# Designing a nanobody against a DUF2726 domain-containing protein

The target is a DUF2726 domain-containing protein from Alphaproteobacteria.

Target sequence: MSLPAASAIFEENDVSDTENQIRFVNQAELRAVRPVNKEAVRVLYALDEWIVANQPDWRMSFEVSMGAFIKTSYDLEDRMQKAAFSSYNSKRVDFLLIDRFGHPMLAVEYHGTGHDLSDDAPDRMEVKCLALQRAGIPLVEIPAKASKSNILRMVAERLATGALSPTQPSALP

Starting nanobody, numbered sequentially like the target: QVQLVESGGGLVQPGRSLRLSCAASGYRLGFFGVAWYRQAPGKQRELVASIKGPSNTDYADSVKGRFTISRDNGKNTVYLQMNSLKPEDTAVYYCNVQVLDYWGQGTQVTVSS

Predicted starting complex, target first:
């Protein structure tokens, strides 16, 4: 059996081709996983309770890419703006609370067990915190094993005294 | 550093109106559920009205149609408009930020001939 020509191998394995993508997915072993892990689910329910008690028209999103809700003035000739966007675009917040119009109101990070060995390493958090601050989006960082009452209080306190950036994306409720 | 101050109470004749205010300083009320409670002498404190978000309101049956809760986030204030007042409405009225369990000092409302 002869080896396929190089172009035939590329075409058969081209990951941008829809027919190939369908074939790859059909051949894979797939399973559903939790986007919010067992430890973080307590934070999810506390935030839901907070929403019901205070802002029932707000919604919660999970595992949200920061590039989805923070933009730069993208300019193909502006390397600084491109570098800035690339620095935060693929970073994620664990939870994002939005108002009824979709404005980002609060980002929430949960620092679970072993966070120093995870995506929450101090250097990554520094970039994340700066981008959120510059975009005028308040951030609350929930420590491991925080009680429900502590989570509710931390959210309330951050929102009660949170500063808005000069370029706030929405009016205060 | 959070302070809630109720005002607008007083002595009025039955059938008249009062508007209570709950003002906060050092704290953005607009993000939080706020409620008015009242307590008459010798009675339990009871919920009168609550507001969540900009306009999600709820009322005790005894005040529906007569009282209106509202908020002005620009003034960081929640209001209770009390129309068609009755002697049964006589009480100390308290403002409460529910999630933080913050209470004001109360304002007296007395409805008497």
């Amino acid at each position: 059996m002869s080896l396929p020509a190089a172009s035939a191998i590329f075409e058969e394995n081209d990951v941008s081709d829809t027919e190939n993508q369908i074939r790859f997915v059909n051949q894979a072993e797939l399973r559903a996983v939790r986007p919010v892990n067992k430890e973080a689910v307590r934070v999810l329910y506390a935030l839901d309770e907070w929403i019901v008690a205070n802002q029932p028209d707000w919604r919660m999103s999970f595992e949200v890419s920061m590039g989805a809700f923070i933009k730069t003035s993208y300019d193909l000739e502006d390397r600084m703006q491109k570098a800035a966007f690339s620095s935060y675009n693929s970073k994620r917040v664990d939870f994002l609370l939005i108002d009824r119009f979709g404005h980002p109101m609060l980002a929430v990070e949960y620092h679970g067990t072993g966070h120093d060995l995870s995506d929450d390493a101090p250097d990554r958090m520094e970039v994340k915190c700066l981008a959120l601050q510059r975009a005028g989006i308040p951030l609350v960082e929930i420590p491991a094993k925080a009680s429900k009452s502590n989570i509710l209080r931390m959210v309330a306190e951050r929102l009660a005294t949170g500063a808005l950036s000069p370029t706030q994306p929405s009016a205060l409720p | 550093q959070v302070q809630l101050v109720e005002s607008g109470g007083g002595l009025v004749q039955p059938g008249r109106s009062l508007r209570l205010s709950c003002a906060a300083s050092g704290y953005r009320l607009g993000f939080f559920g706020v409620a008015w409670y009242r307590q008459a002498p010798g009675k339990q404190r009871e919920l009168v009205a609550s507001i969540k978000g900009p306009s999600n309101t709820d009322y005790a049956d005894s005040v529906k149609g007569r009282f209106t809760i509202s908020r002005d986030n620009g003034k960081n204030t929640v209001y209770l408009q009390m129309n068609s007042l009755k002697p049964e409405d006589t009480a100390v009225y308290y403002c409460n930020v529910q999630v933080l369990d913050y209470w004001g000092q109360g304002t007296q409302v007395t409805v008497s001939s």

All structures here are predictions, and whether a change strengthens, weakens or maintains binding is computed rather than measured.

## Step 1. Positions 30 and 52

The nanobody receives two changes, G to L at position 30 in CDR1 and K to F at position 52 in CDR2. G30 hydrogen bonds through its backbone to the target's Q55, while K52 lies against the target's A53 and P56.

The variant ranks far worse than the starting nanobody, which remains the working design. It cannot be placed reliably on the target. Either bulky hydrophobic side chain might be responsible.

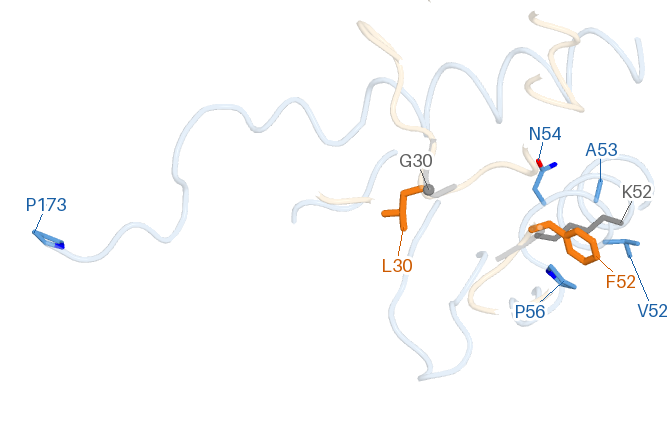
K52F and G30L near target residues V52, A53, N54 and P56, with old side chains in gray, new ones in orange and the target's residues in blue. Only one of the repeated predictions is pictured each time, with dashes for its possible hydrogen bonds; the text goes by what most predictions agree on, which may be fewer bonds.

## Step 2. Positions 28, 31, 53 and 98

This step combines R to V at position 28, F to L at 31, G to L at 53 and Q to F at 98. R28 hydrogen bonds to the backbone of the target's A160 and G162. F31 rests against the target's W58, M105 and L159, its backbone bonding to Q55. G53 shares a backbone hydrogen bond with the target's N54, and Q98 only grazes the target's A53.

A much weaker binder is expected, and the changes are dropped. With no dependable binding geometry and several contacts altered together, the cause cannot be singled out.

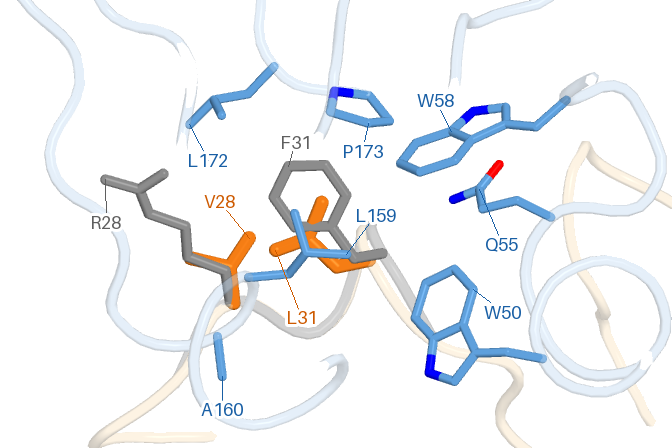
F31L and R28V, overlaid on the earlier design's pose, near target residues W50, Q55, W58, L159 and A160.

## Step 3. Position 98

The only change is Q to R at position 98 in CDR3, where the glutamine makes glancing contact with the target's A53.

This ranks far worse, so Q98 stays. The variant's position on the target is uncertain, and the marginal original contact does not explain so large a loss.

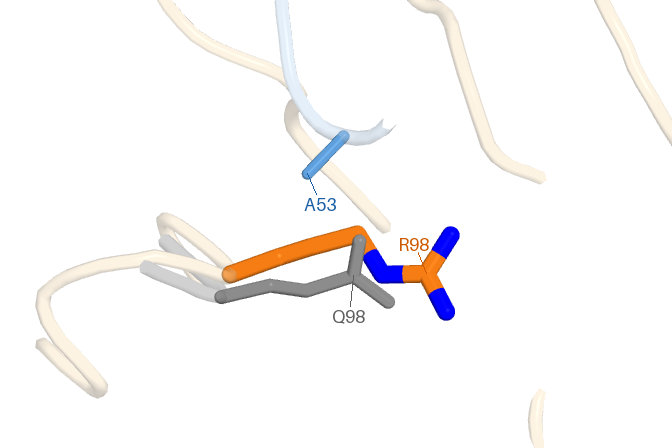
Q98R beside the target's A53.

## Step 4. Position 33

In CDR1, the change is G to A at position 33, whose backbone hydrogen bonds to the target's N54.

The variant is expected to be a stronger binder and becomes the working design. A33 keeps the hydrogen bond, while the nanobody's V99 loses contact with the target's N54 and gains it with A156. Alanine restricts the backbone more than glycine while adding only a methyl group, so it may steady the loop without crowding the target.

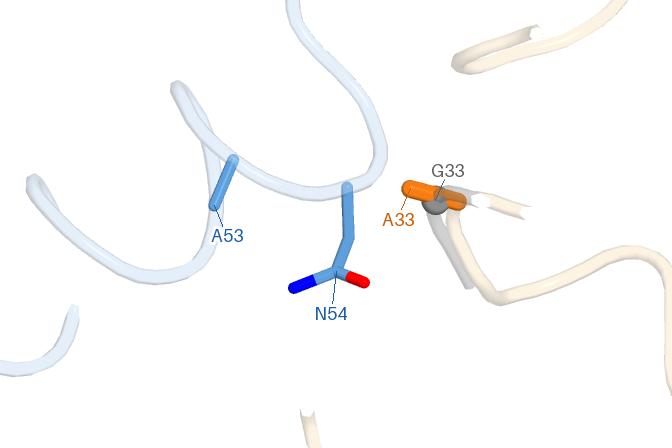
G33A beside the target's A53 and N54.

## Step 5. Position 53

Next comes G to E at position 53 in CDR2. The glycine's backbone is hydrogen bonded to that of the target's N54.

Predicted binding is much weaker, and G53 is retained. No trustworthy complex emerges. Two backbones this close probably leave little room for a side chain, or the loop may need a conformation that glycine adopts most easily.

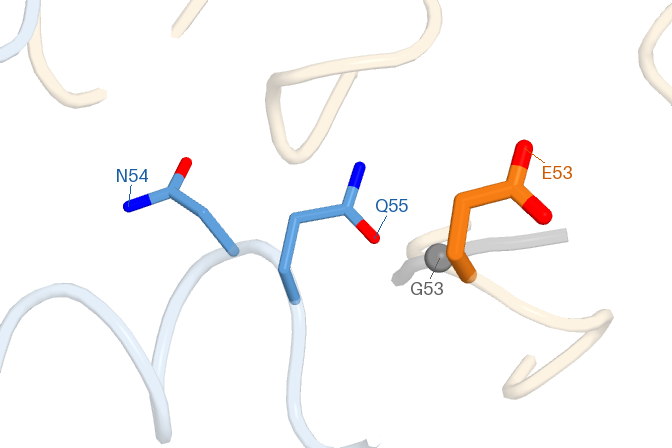
G53E near the target's N54 and Q55.

## Step 6. Position 99

The change is V to P at position 99 in CDR3, where valine sits against A156 on a target helix.

The variant ranks worse and is set aside. P99 still touches A156, so the contacts do not account for the decline. Proline's rigid backbone may suit the loop less well in this particular sequence.

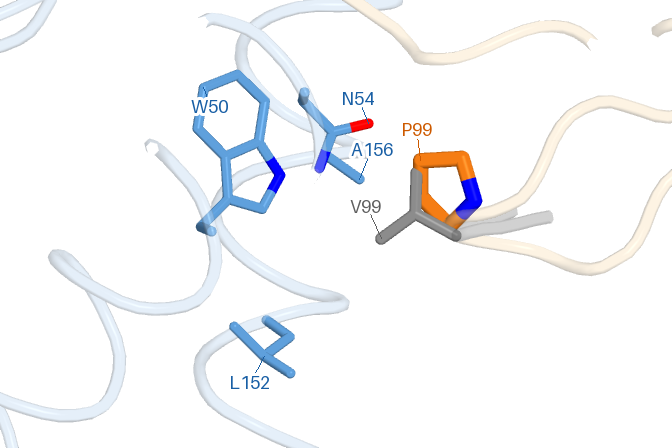
V99P near target residues W50, N54, L152 and A156.

## Step 7. Positions 28, 31, 52 and 99

The changes are R to T at position 28, F to Y at 31, K to G at 52 and V to F at 99. In the working design, R28 hydrogen bonds to the backbone of the target's A160 and S165 and lies along L164 and P166. F31 bonds to the target's Q55 and contacts W58, M105 and L159. K52 meets the target's A53 and P56, and V99 meets A156.

The combination ranks far worse and is discarded, with no credible placement on the target. A hydroxyl group among hydrophobic neighbours or the loss of the lysine side chain could be costly, but neither is tested alone.

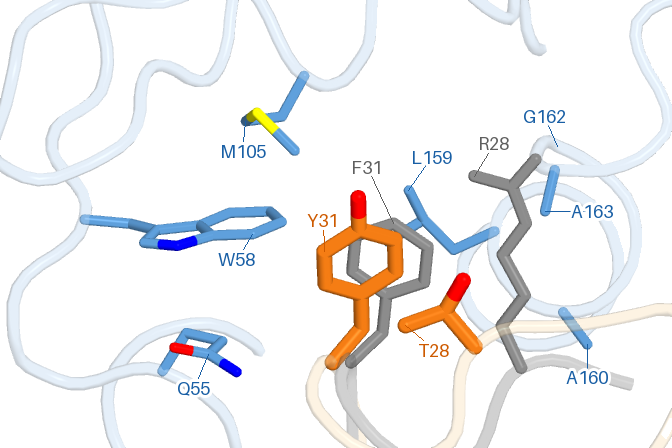
F31Y and R28T near target residues Q55, W58, M105, L159 and A160.

## Step 8. Positions 28, 54, 56 and 99

This variant has R to N at position 28, P to E at 54, N to Y at 56 and V to P at 99. R28 contacts the target's A160 and its L164 to P166 loop. The nanobody's P54 brushes the target's Q55, D57 and R100, its N56 rests on the target's P56, and V99 touches A156.

The result ranks better, and all four changes enter the working design. Y56 lies against the target's P56 and D57 and hydrogen bonds to D57. N28 keeps only the backbone bond to A160, E54 has no lasting contact, and P99 lightly touches the target's W50, N54 and A156. The unchanged K52 gains a hydrogen bond to the backbone of the target's V52 and a contact with N54.

Tyrosine is a plausible source of the gain, since its ring suits a proline surface and its hydroxyl can bond to aspartate, but its effect is not isolated. Proline at 99 ranked worse alone, so here it is either offset or accommodated differently.

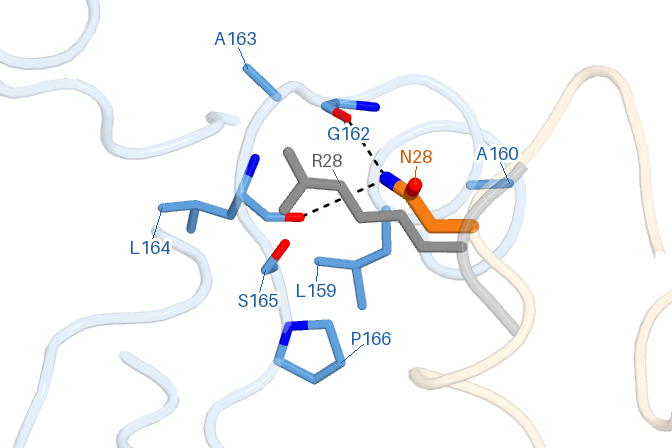
R28N near target residues L159, A160, L164, S165 and P166.

## Step 9. Positions 27, 52, 53 and 98

Here the changes are Y to F at position 27, K to Y at 52, G to T at 53 and Q to Y at 98. Y27 contacts the target's A160. K52 bonds to the backbone of the target's V52 and runs along A53, N54 and P56. G53 pairs with the backbone of the target's N54, which Q98 just reaches.

The variant is expected to bind far more weakly and is not kept. Its binding mode is unresolved. Positions 53 and 98 are suspects, since each has already proved sensitive alone, though to different replacements.

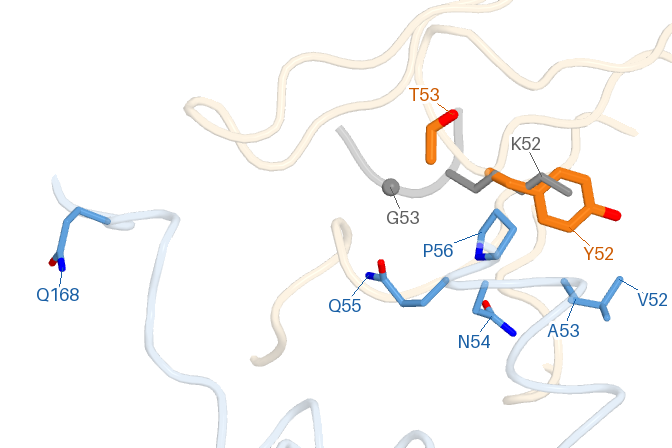
K52Y and G53T near target residues V52, A53, N54, Q55 and P56.

## Step 10. Position 31

The single change is F to T at position 31. Besides its backbone bond to the target's Q55, F31 now contacts W58, M105, L159, L164, S165 and P166.

The ranking falls sharply, so F31 stays. The variant has no well-defined position on the target. Small, polar threonine probably cannot cover the largely hydrophobic patch that the ring occupies.

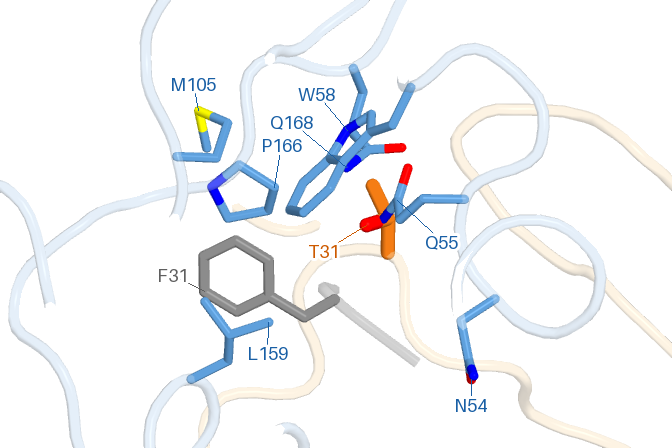
F31T, overlaid on the earlier design's pose, near target residues Q55, W58, M105, L159 and P166.

## Step 11. Positions 32, 53, 56 and 100

This step makes F to V at position 32, G to E at 53, Y to P at 56 and L to F at 100. F32 sits against the target's W50, A156, L159 and A160, and G53 bonds to the target's N54. Y56 engages the target's P56 and D57, while L100 touches A156.

The variant ranks far worse and is abandoned, again without a reliable complex. Glutamate at 53 was very damaging alone and may suffice to explain this, leaving the other changes unjudged.

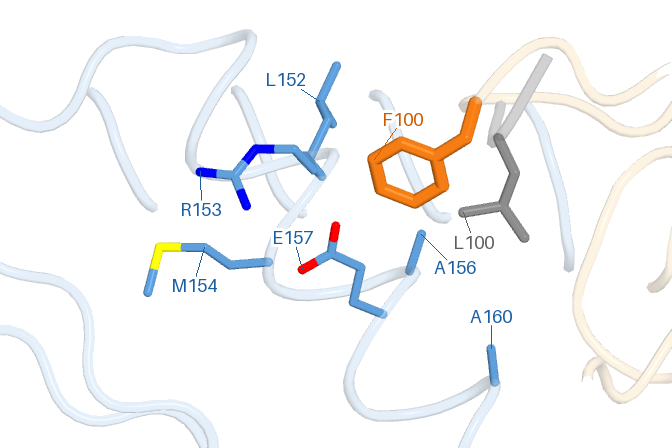
L100F, overlaid on the earlier design's pose, near target residues L152, R153, A156, E157 and A160.

## Step 12. Position 30

The change is G to V at position 30, where the backbone hydrogen bonds to the target's Q55.

A weaker binder is expected, and glycine is kept. V30 preserves the bond, so no lost contact explains the result. A branched side chain may strain a loop conformation that glycine tolerates.

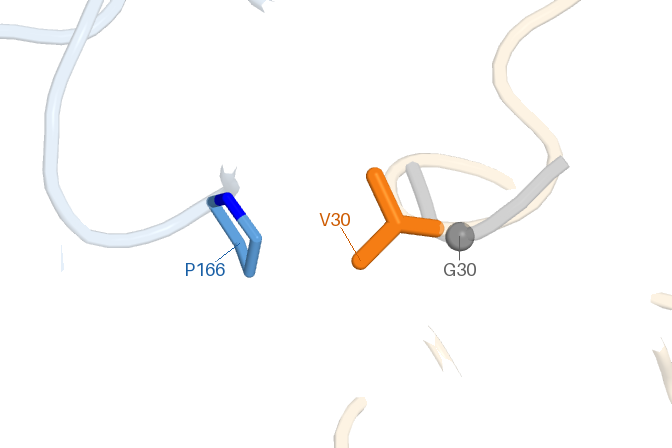
G30V near the target's P166.

## Step 13. Positions 28 and 32

The changes are N to D at position 28 and F to W at position 32. N28 shares a backbone hydrogen bond with the target's A160, and F32 contacts W50, A156, L159 and A160 across two target helices.

The pair ranks far worse and is rejected. The prediction does not settle on a binding arrangement. Tryptophan may be too large for the space between the helices, although the new negative charge could also contribute.

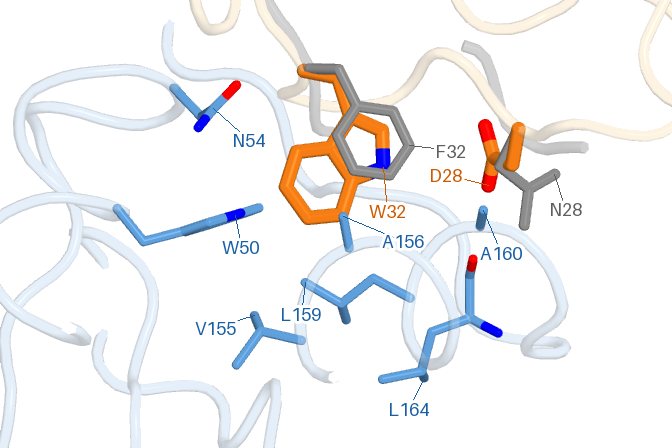
F32W and N28D, overlaid on the earlier design's pose, near target residues W50, A156, L159 and A160.

## Step 14. Positions 27 and 30

CDR1 receives Y to L at position 27 and G to M at position 30. Y27 leans on the target's A160, and G30 makes its backbone bond to Q55.

Binding is predicted to be much weaker, leaving the working design as it is. L27 and M30 keep those same contacts, which therefore offer no explanation. The result fits a preference for glycine at 30, but losing the ring at 27 may matter too.

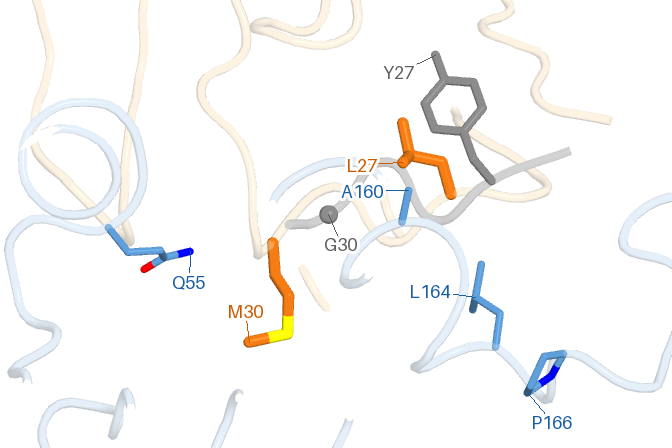
G30M and Y27L near target residues Q55, A160, L164 and P166.

## Step 15. Positions 27 and 52

The changes are Y to F at position 27 and K to R at position 52. Y27 touches the target's A160, while K52 bonds to the backbone of the target's V52 and contacts A53, N54 and P56.

This variant ranks better and becomes the working design. F27 stays against A160. R52 keeps the V52 bond and the A53 and P56 contacts, but not the one with N54. Elsewhere, the nanobody's L100 gains contact with the target's E157 and A160, and N28 loses its backbone bond to A160.

Both changes conserve the side chain's character. Arginine's guanidinium group is well suited to bonding with a backbone carbonyl, and phenylalanine to a nonpolar surface, but the gain cannot be assigned to either alone.

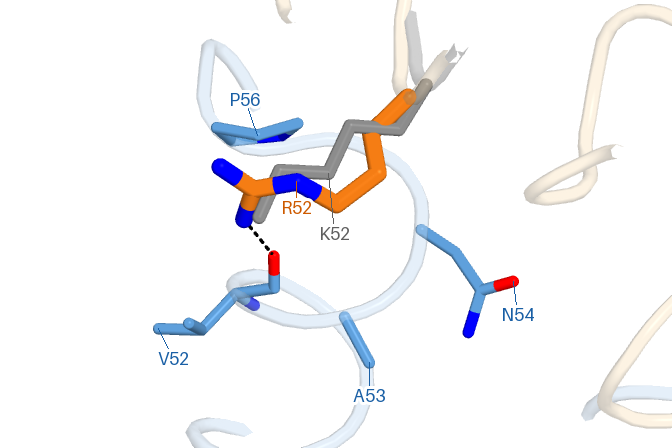
K52R near target residues V52, A53, N54 and P56.

## Step 16. Position 52

The change is R to F at position 52. The arginine hydrogen bonds to the backbone of the target's V52 and lies against A53 and P56.

The variant ranks far worse, so R52 remains. F52 touches only the target's P56. Phenylalanine's side chain cannot donate the hydrogen bond, which likely explains the loss and may also bear on step 1.

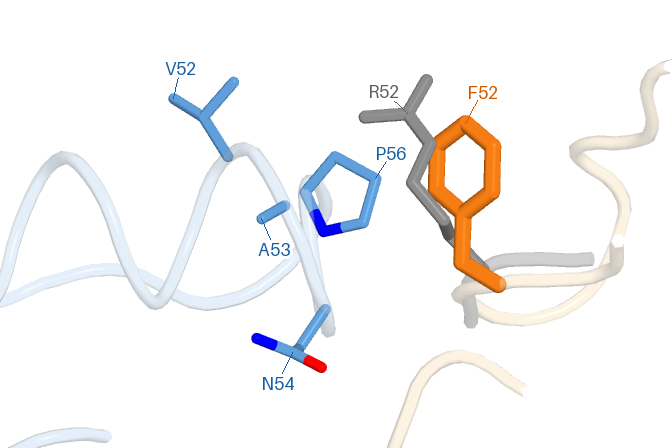
R52F near target residues V52, A53, N54 and P56.

## The final design and the target's preferences

The best design is the one from step 15, which also carries the changes of steps 4 and 8. It ranks far better than the starting nanobody, and its interface is predicted with confidence.

Final sequence: QVQLVESGGGLVQPGRSLRLSCAASGFNLGFFAVAWYRQAPGKQRELVASIRGESYTDYADSVKGRFTISRDNGKNTVYLQMNSLKPEDTAVYYCNVQPLDYWGQGTQVTVSS

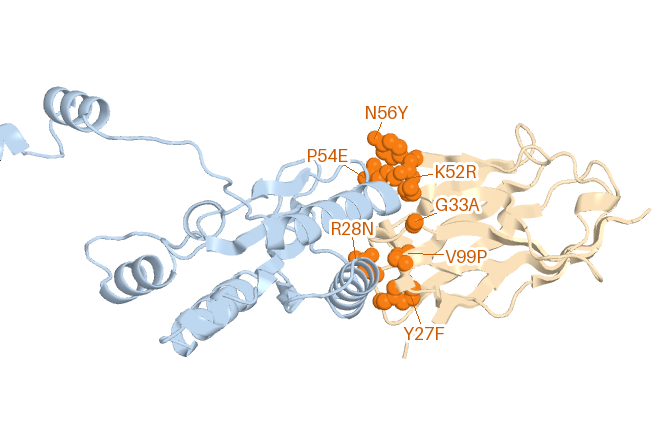
The final complex, with the target in pale blue, the nanobody in pale orange and side chains that differ from the start as orange spheres.

The predictions favor a hydrophobic core built on CDR1, with F31 against the target's W58, M105 and L159, and F32 against its W50, A156, L159 and A160. The nanobody's F27, P99 and L100 extend this cover along the target helix bearing A156 and A160, although proline at 99 is not favored on its own. Threonine at 31 is strongly disfavored, and every other replacement of F31 or F32 appears only in combinations that rank far worse.

Around the target's N54 and Q55, the predictions favor backbone hydrogen bonds from small residues: glycine at nanobody positions 30 and 53, and alanine at 33. They also favor a long, basic hydrogen bond donor at 52 to reach the backbone of the target's V52. Tyrosine at 56 fits the target's P56 and D57, though its evidence comes from a combined change. The choices to avoid are larger side chains at 30 and 53, aromatic rings at 52, and arginine at 98.